Biochemist: The target is the transcriptional regulator MraZ from Lactobacillaceae, and the binder is a 64-residue minibinder.

Target sequence: MFMGTYQHTLDTKNRLIIPAKFRNQLGDAFVITRWMDHSLRAYTMSGWQDFSAKINALPETNAKARQFKRFVFGGALEVEFDKQGRVNLSQTLREYANIDKDVTVFGLGDDTFELWSAEKWQAYEEETAENFDDIADGLEDLGF

Starting design: SIAHLAAEVYTWFRDVVKLIRDIYGDPSKKSPEENVALWEQLMGPESVERLREDFQEVMRARRQ

The predicted pose of the binder on its target:
Amino acid sequence: MFMGTYQHTLDTKNRLIIPAKFRNQLGDAFVITRWMDHSLRAYTMSGWQDFSAKINALPETNAKARQFKRFVFGGALEVEFDKQGRVNLSQTLREYANIDKDVTVFGLGDDTFELWSAEKWQAYEEETAENFDDIADGLEDLGF
Amino acid sequence: SIAHLAAEVYTWFRDVVKLIRDIYGDPSKKSPEENVALWEQLMGPESVERLREDFQEVMRARRQ
Repeated sequence: MFMGTYQHTLDTKNRLIIPAKFRNQLGDAFVITRWMDHSLRAYTMSGWQDFSAKINALPETNAKARQFKRFVFGGALEVEFDKQGRVNLSQTLREYANIDKDVTVFGLGDDTFELWSAEKWQAYEEETAENFDDIADGLEDLGF
Repeated sequence: SIAHLAAEVYTWFRDVVKLIRDIYGDPSKKSPEENVALWEQLMGPESVERLREDFQEVMRARRQ
């Protein structure tokens, strides 16, 4: 279970330290993929297996389901820790997420966590604060 | 912070609602129970419970 928010910086070799509390729950490797809103999403190996099974079970007759599957699987990379608990963040992933230097890393309370450009995340937080009452109404209307 | 938590709730909600709409059809045309069941199927019941807790925490803070 990944919880909390952390601010980290890429080094000159584009390596990112993963928060120690997150590393303790990860094995020697984990999966990072492209995610919505130009963010990255990370899975434990077991969490990736579970997610992959759910996505593979989506109806193949649905074009949006196929498009989503191609986007996520096509962008997925298995990454390994170095001895200092860092992972290399590939150029493809950095370009997708618009990550230059500063990264916000946070857990969502499940087997995943997200990585965002810190600048983009801050802007997203400000936008979300403006719209949250509408979001709250939508959540309640849909059953939450 | 509350702003961080609100953004996390929004990200989760928007992503899951979009997936449900794209794959299973308009959630506004389903009962609340159907929507929650689909959400639990896609993301797991513990994730739905966590979202509800975070949502209520944000709502309490904003009403103050």

How does this design sit on MraZ?

Structural biologist: It has three helices, but no reliable placement on the target. All structures and outcomes here are computed rather than measured, so real binding may differ. Each step is compared with the template, meaning the best design so far.

Biochemist: The first step is Y10W+D22S in binder helix 1, where neither original residue has dependable contacts. Is the variant predicted to lose affinity?

Structural biologist: No, predicted affinity is preserved. The placement stays uncertain, so contacts explain nothing here, and the template stands.

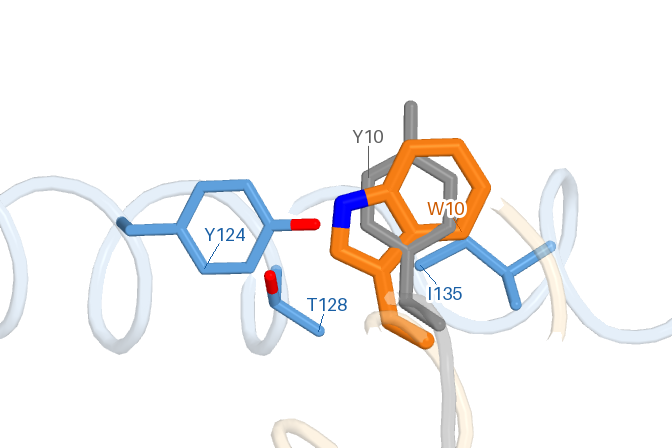
Y10W near target Y124, T128 and I135, with the old side chain gray, the new one orange and target residues blue. Throughout, dashed lines are the polar contacts of just the one model drawn; the discussion ignores those that don't recur across predictions.

Biochemist: S47A changes a helix 3 serine whose partners are unknown. True or false: variant and template should bind about equally?

Structural biologist: True, about equally in the prediction. Removing the hydroxyl leaves the pose unresolved, and the substitution is not kept.

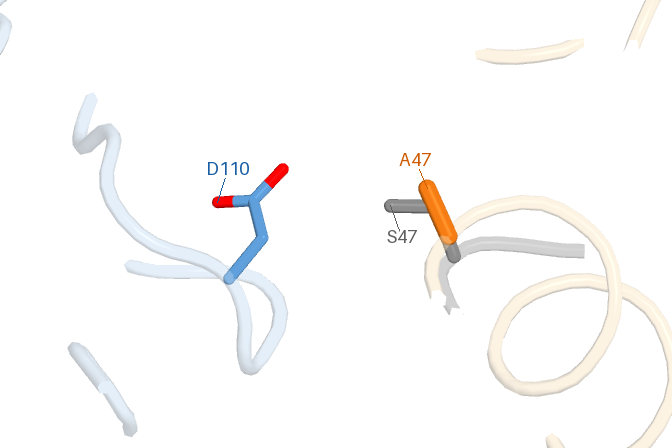
S47A shown with target D110.

Biochemist: F13N replaces a helix 1 phenylalanine, also without assignable contacts. What is the expected consequence for binding?

Structural biologist: Decline. Asparagine offers less hydrophobic surface and suits helices poorly, but without a trustworthy pose either explanation is conjecture. F13 stays.

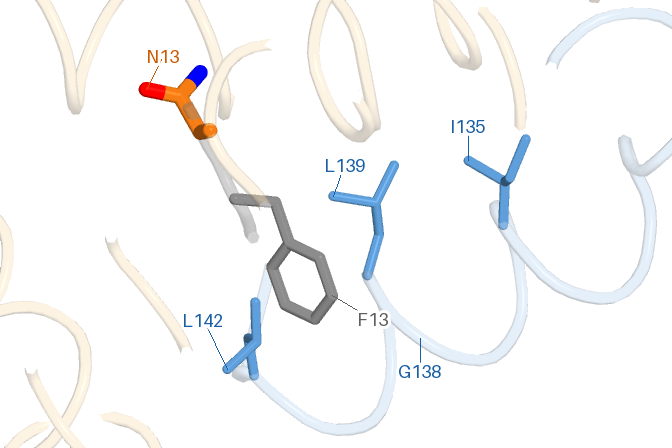
F13N with target I135, G138, L139 and L142.

Biochemist: W39M replaces a helix 2 tryptophan with no established partners. Is the modelled effect on affinity enhancing, neutral or detrimental?

Structural biologist: Neutral. The methionine can be placed against target L142 and F144, but that brings no clear advantage, so the template keeps W39.

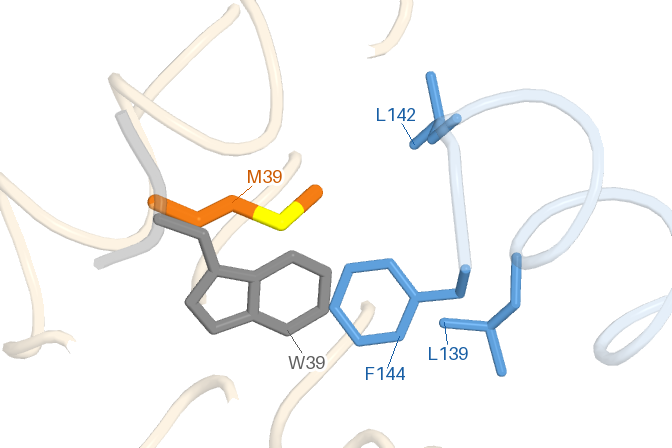
W39M with target L139, L142 and F144.

Biochemist: Binder R62, in helix 3, has no settled contacts either. Is R62K expected to make the binder engage more strongly?

Structural biologist: No, about as strongly in the prediction. The positive charge is conserved, the placement remains doubtful, and the template is unchanged.

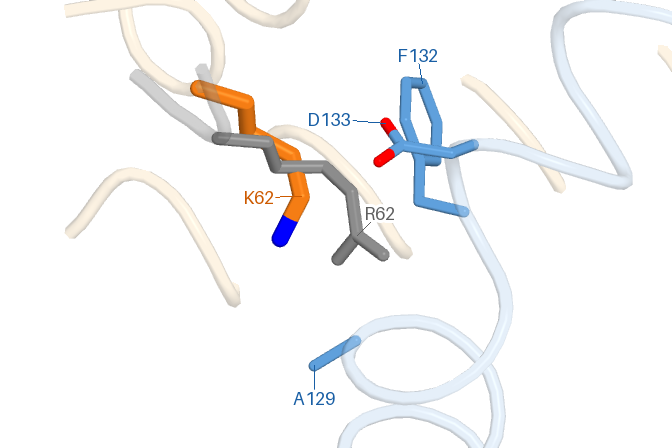
R62K alongside target A129, F132 and D133.

Biochemist: A7Q lengthens a helix 1 alanine whose surroundings are uncertain. Does the variant lose predicted affinity?

Structural biologist: No, it gains a great deal, and becomes the template. Binder Q7 lies against target F106, W121, Y124, E125 and T128, and hydrogen bonds to T128. The longer side chain probably fills an aromatic-lined site beyond alanine's reach, helping to settle the helix.

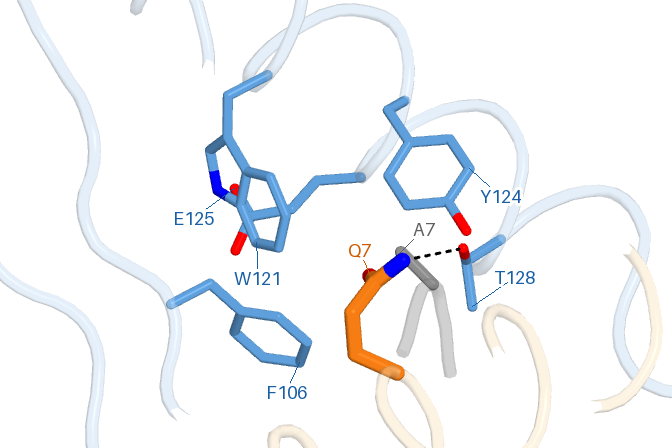
A7Q among target F106, W121, Y124, E125 and T128.

Biochemist: Next is D15V, in helix 1. The aspartate touches target W35 and M36, hydrogen bonds to W35 and forms a salt bridge with R41, though it sits near the negative E114. True or false: predicted binding stays about equal?

Structural biologist: False; the variant is predicted to bind far worse. Valine still touches W35 and M36 but makes neither polar interaction, and binder K18 loses its salt bridge to target D37. That network apparently outweighs any repulsion, so D15 stays.

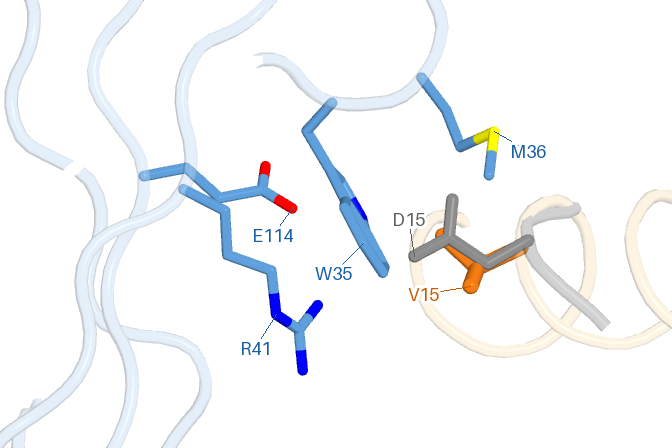
D15V with target W35, M36, R41 and E114.

Biochemist: V9R replaces a helix 1 valine resting on target F132. What is the computed consequence for binding?

Structural biologist: Decline, and a large one. The binder no longer has a reliable pose. A long, charged side chain probably fits badly where a compact hydrophobic one meets the ring. V9 is retained.

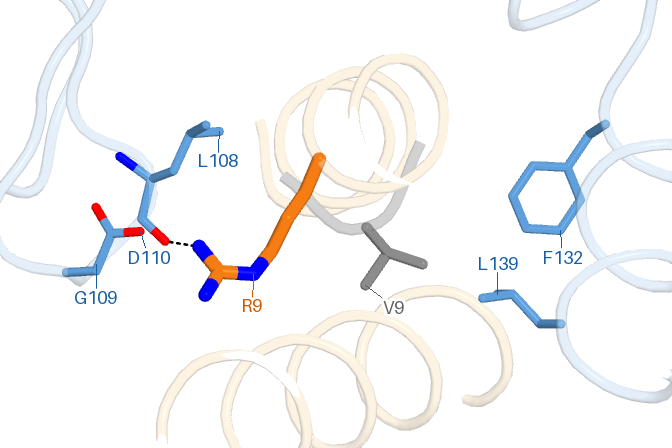
V9R with target L108, G109, D110, F132 and L139.

Biochemist: W39M comes up again, now on the template carrying Q7, where the tryptophan contacts target F144. How would you classify its predicted effect on affinity?

Structural biologist: Strongly enhancing, and it joins the template. Methionine reaches both target L142 and F144. Binder T11 now meets target Y124, and binder R52 hydrogen bonds to the backbone of target G143. Meanwhile binder Q7 and W12 lose touch with target E125 and L108, respectively, and binder D15 loses its salt bridge to target R41.

A flexible side chain may let the target's C-terminal tail settle better. Since the same substitution is neutral in the starting design, its benefit seems to depend on helix 1 being anchored.

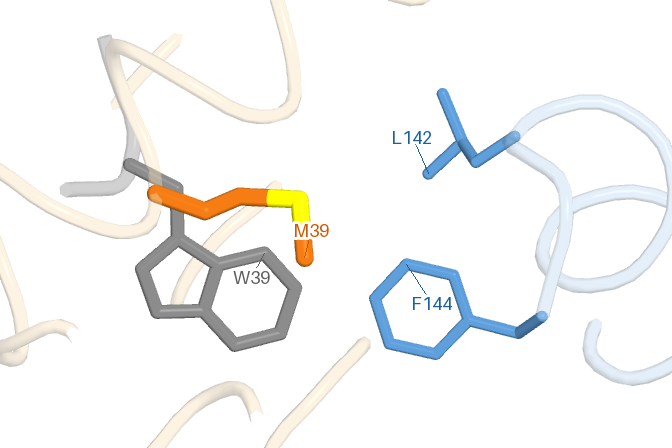
W39M beside target L142 and F144.

Biochemist: Binder R52, in helix 3, leans on target F144 as well as bonding to G143. Will R52Y strengthen the modelled engagement?

Structural biologist: No, it is predicted to weaken, and R52 stays. Tyrosine keeps the F144 contact but loses the hydrogen bond. Binder M39 and V48 also part from target L142 and F144, respectively, while helix 1 contacts shift. Arginine probably holds the tail in place better.

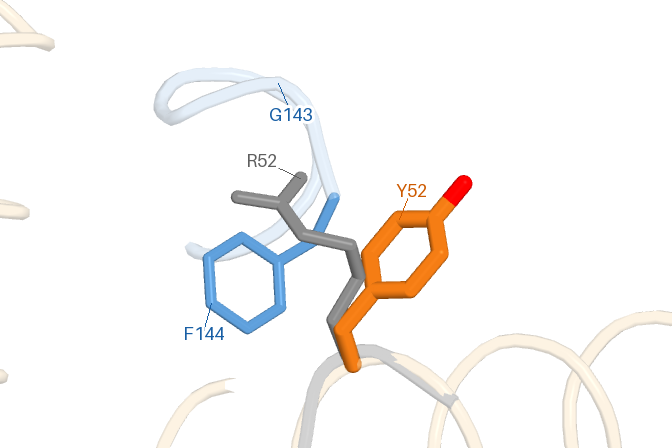
R52Y with target G143 and F144.

Biochemist: Q7Y replaces the glutamine that touches target F106, W121, Y124 and T128 and hydrogen bonds to T128. Is affinity expected to fall?

Structural biologist: No, predicted affinity holds, and the template keeps Q7. Tyrosine contacts target F106, W121, E125 and T128 without that hydrogen bond. Taken with alanine, this suggests that filling the site matters more than the bond, although new contacts between binder W12 and target L108 may compensate.

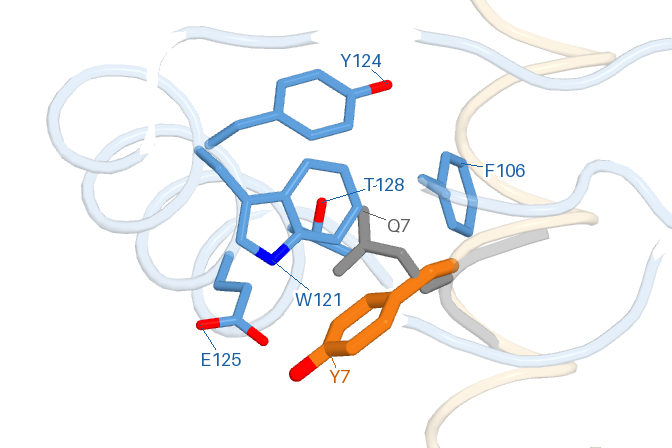
Q7Y among target F106, W121, Y124, E125 and T128.

Biochemist: Binder F13 now lies against target I135, G138, L139 and L142. True or false: the F13Y variant and the template should bind about equally?

Structural biologist: True, as modelled, so the template stands. Tyrosine keeps the same partners. This hydrophobic helical face appears to suit either ring, which could also explain why the small, polar asparagine fares worse.

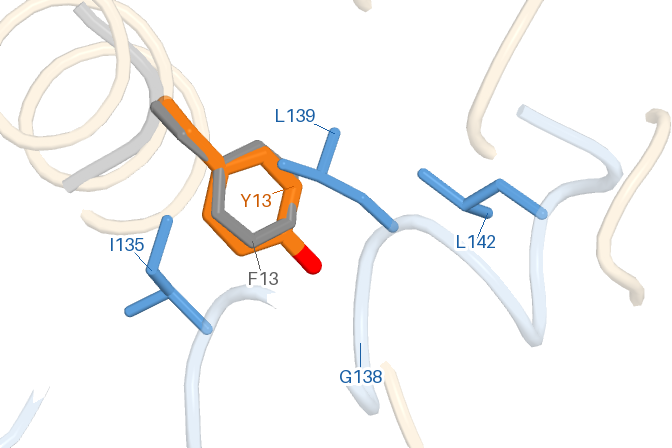
F13Y with target I135, G138, L139 and L142.

Biochemist: Binder I23, late in helix 1, contacts target K64, A65 and F68, and its backbone hydrogen bonds to target N62. What verdict describes predicted binding after I23E?

Structural biologist: Decline, a steep one. Glutamate makes no lasting target contact, and even the distant binder H4 loses its hydrogen bond to the backbone of target G4. Despite the nearby lysine, this patch seems to need nonpolar packing. I23 stays.

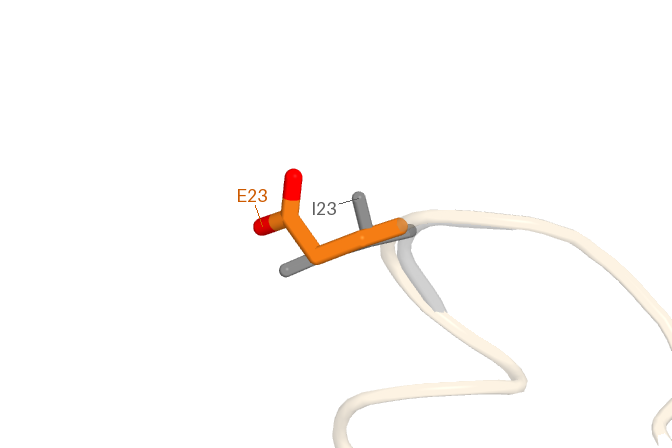
I23E with the old binder laid onto the new pose, and no target residue near enough to draw.

Biochemist: E8V+W12Q changes helix 1 twice. The glutamate touches target F106 and L108, while the tryptophan has no consistent partner. Is the computed effect on affinity enhancing, neutral or detrimental?

Structural biologist: Enhancing, and both enter the template. Valine keeps the F106 and L108 contacts, and glutamine only grazes L108. Binder H4 gains target G107 and binder D15 regains its salt bridge to target R41, while binder T11 and M39 lose their packing with target Y124 and L142, respectively.

Valine may suit that hydrophobic surface better than a carboxylate, or removing an underused tryptophan may help. Neither substitution is tried alone, so the credit cannot be assigned.

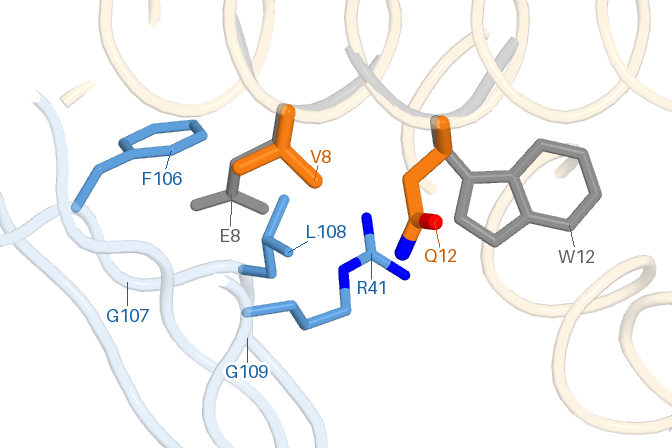
E8V+W12Q with target R41, F106, G107, L108 and G109.

Biochemist: Binder F55, in helix 3, sits against target A136, L139, E140 and F144. Will F55G give stronger predicted engagement?

Structural biologist: No, weaker, so F55 remains. Glycine merely brushes L139, and binder L51 loses target F144. New contacts elsewhere, including binder V36 with F144, apparently cannot replace the ring. Glycine may also loosen the helix.

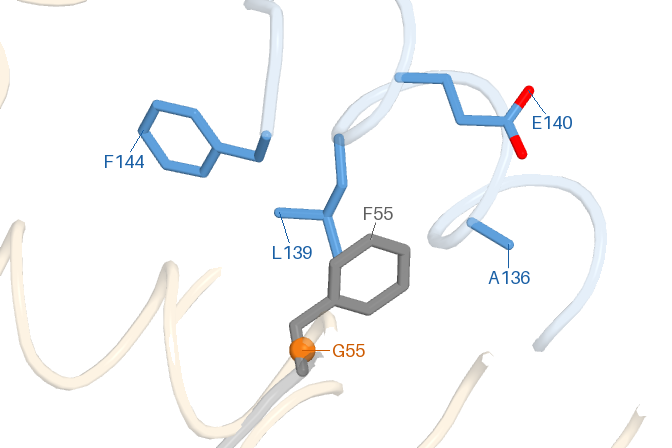
F55G with target A136, L139, E140 and F144.

Biochemist: In V8T+Y24F, the valine rests on target F106 and L108, and the helix 1 tyrosine only skims target L58 and P59. Does this variant lose modelled affinity?

Structural biologist: No, it is preserved, and the template stays. Threonine keeps valine's partners, phenylalanine settles against L58, and binder I23 gains contact with target F68. Threonine's similar branched shape may be enough, though opposing effects of the two substitutions could cancel.

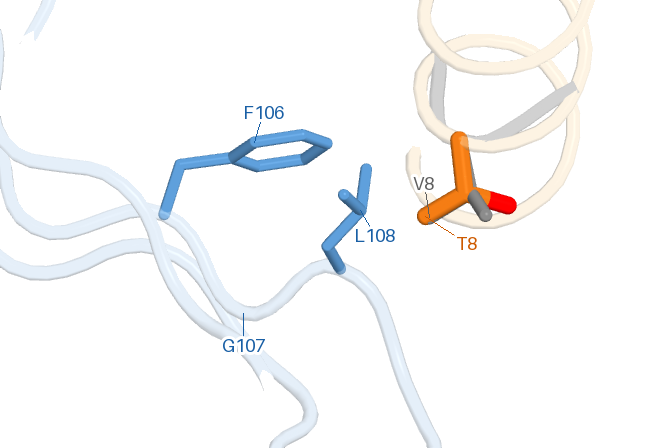
V8T with target F106, G107 and L108.

Biochemist: Which design comes out best overall?

Structural biologist: The one carrying A7Q+E8V+W12Q+W39M. It is predicted to bind far better than the start, with a confidently modelled interface.

Final design: SIAHLAQVVYTQFRDVVKLIRDIYGDPSKKSPEENVALMEQLMGPESVERLREDFQEVMRARRQ

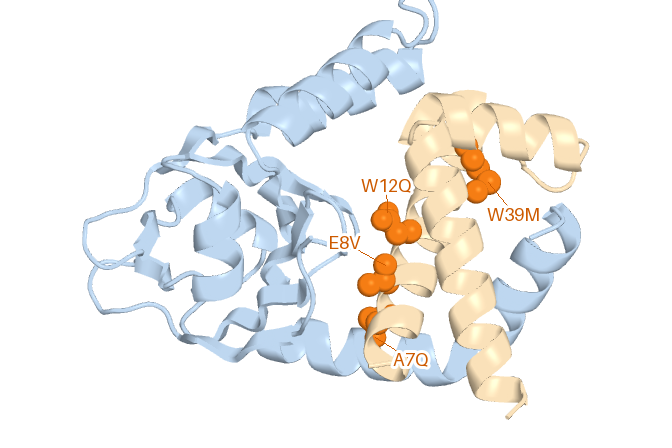
The whole final complex, with the target pale blue, the binder pale orange and side chains that differ from the start as orange spheres.

Biochemist: What does this target want from a binder?

Structural biologist: The predictions favor a well-anchored helix 1. Binder position 7 needs enough reach, from glutamine or tyrosine, to meet target F106, W121 and T128. Valine at binder position 9 suits target F132, an aromatic ring at 13 suits the face around target I135 and L139, and isoleucine at 23 suits the patch around target A65. Binder D15 supplies polar interactions with target W35 and R41. A small branched residue fits at binder position 8, though that evidence comes from paired substitutions.

The other helices hold the target's C-terminal region around F144, where the predictions favor a flexible methionine at binder position 39, a hydrogen-bonding arginine at 52 and a phenylalanine at 55. They argue against arginine at binder position 9, glutamate at 23, shrinking the rings at 13 or 55, and trading the polar interactions at 15 or 52 for packing alone.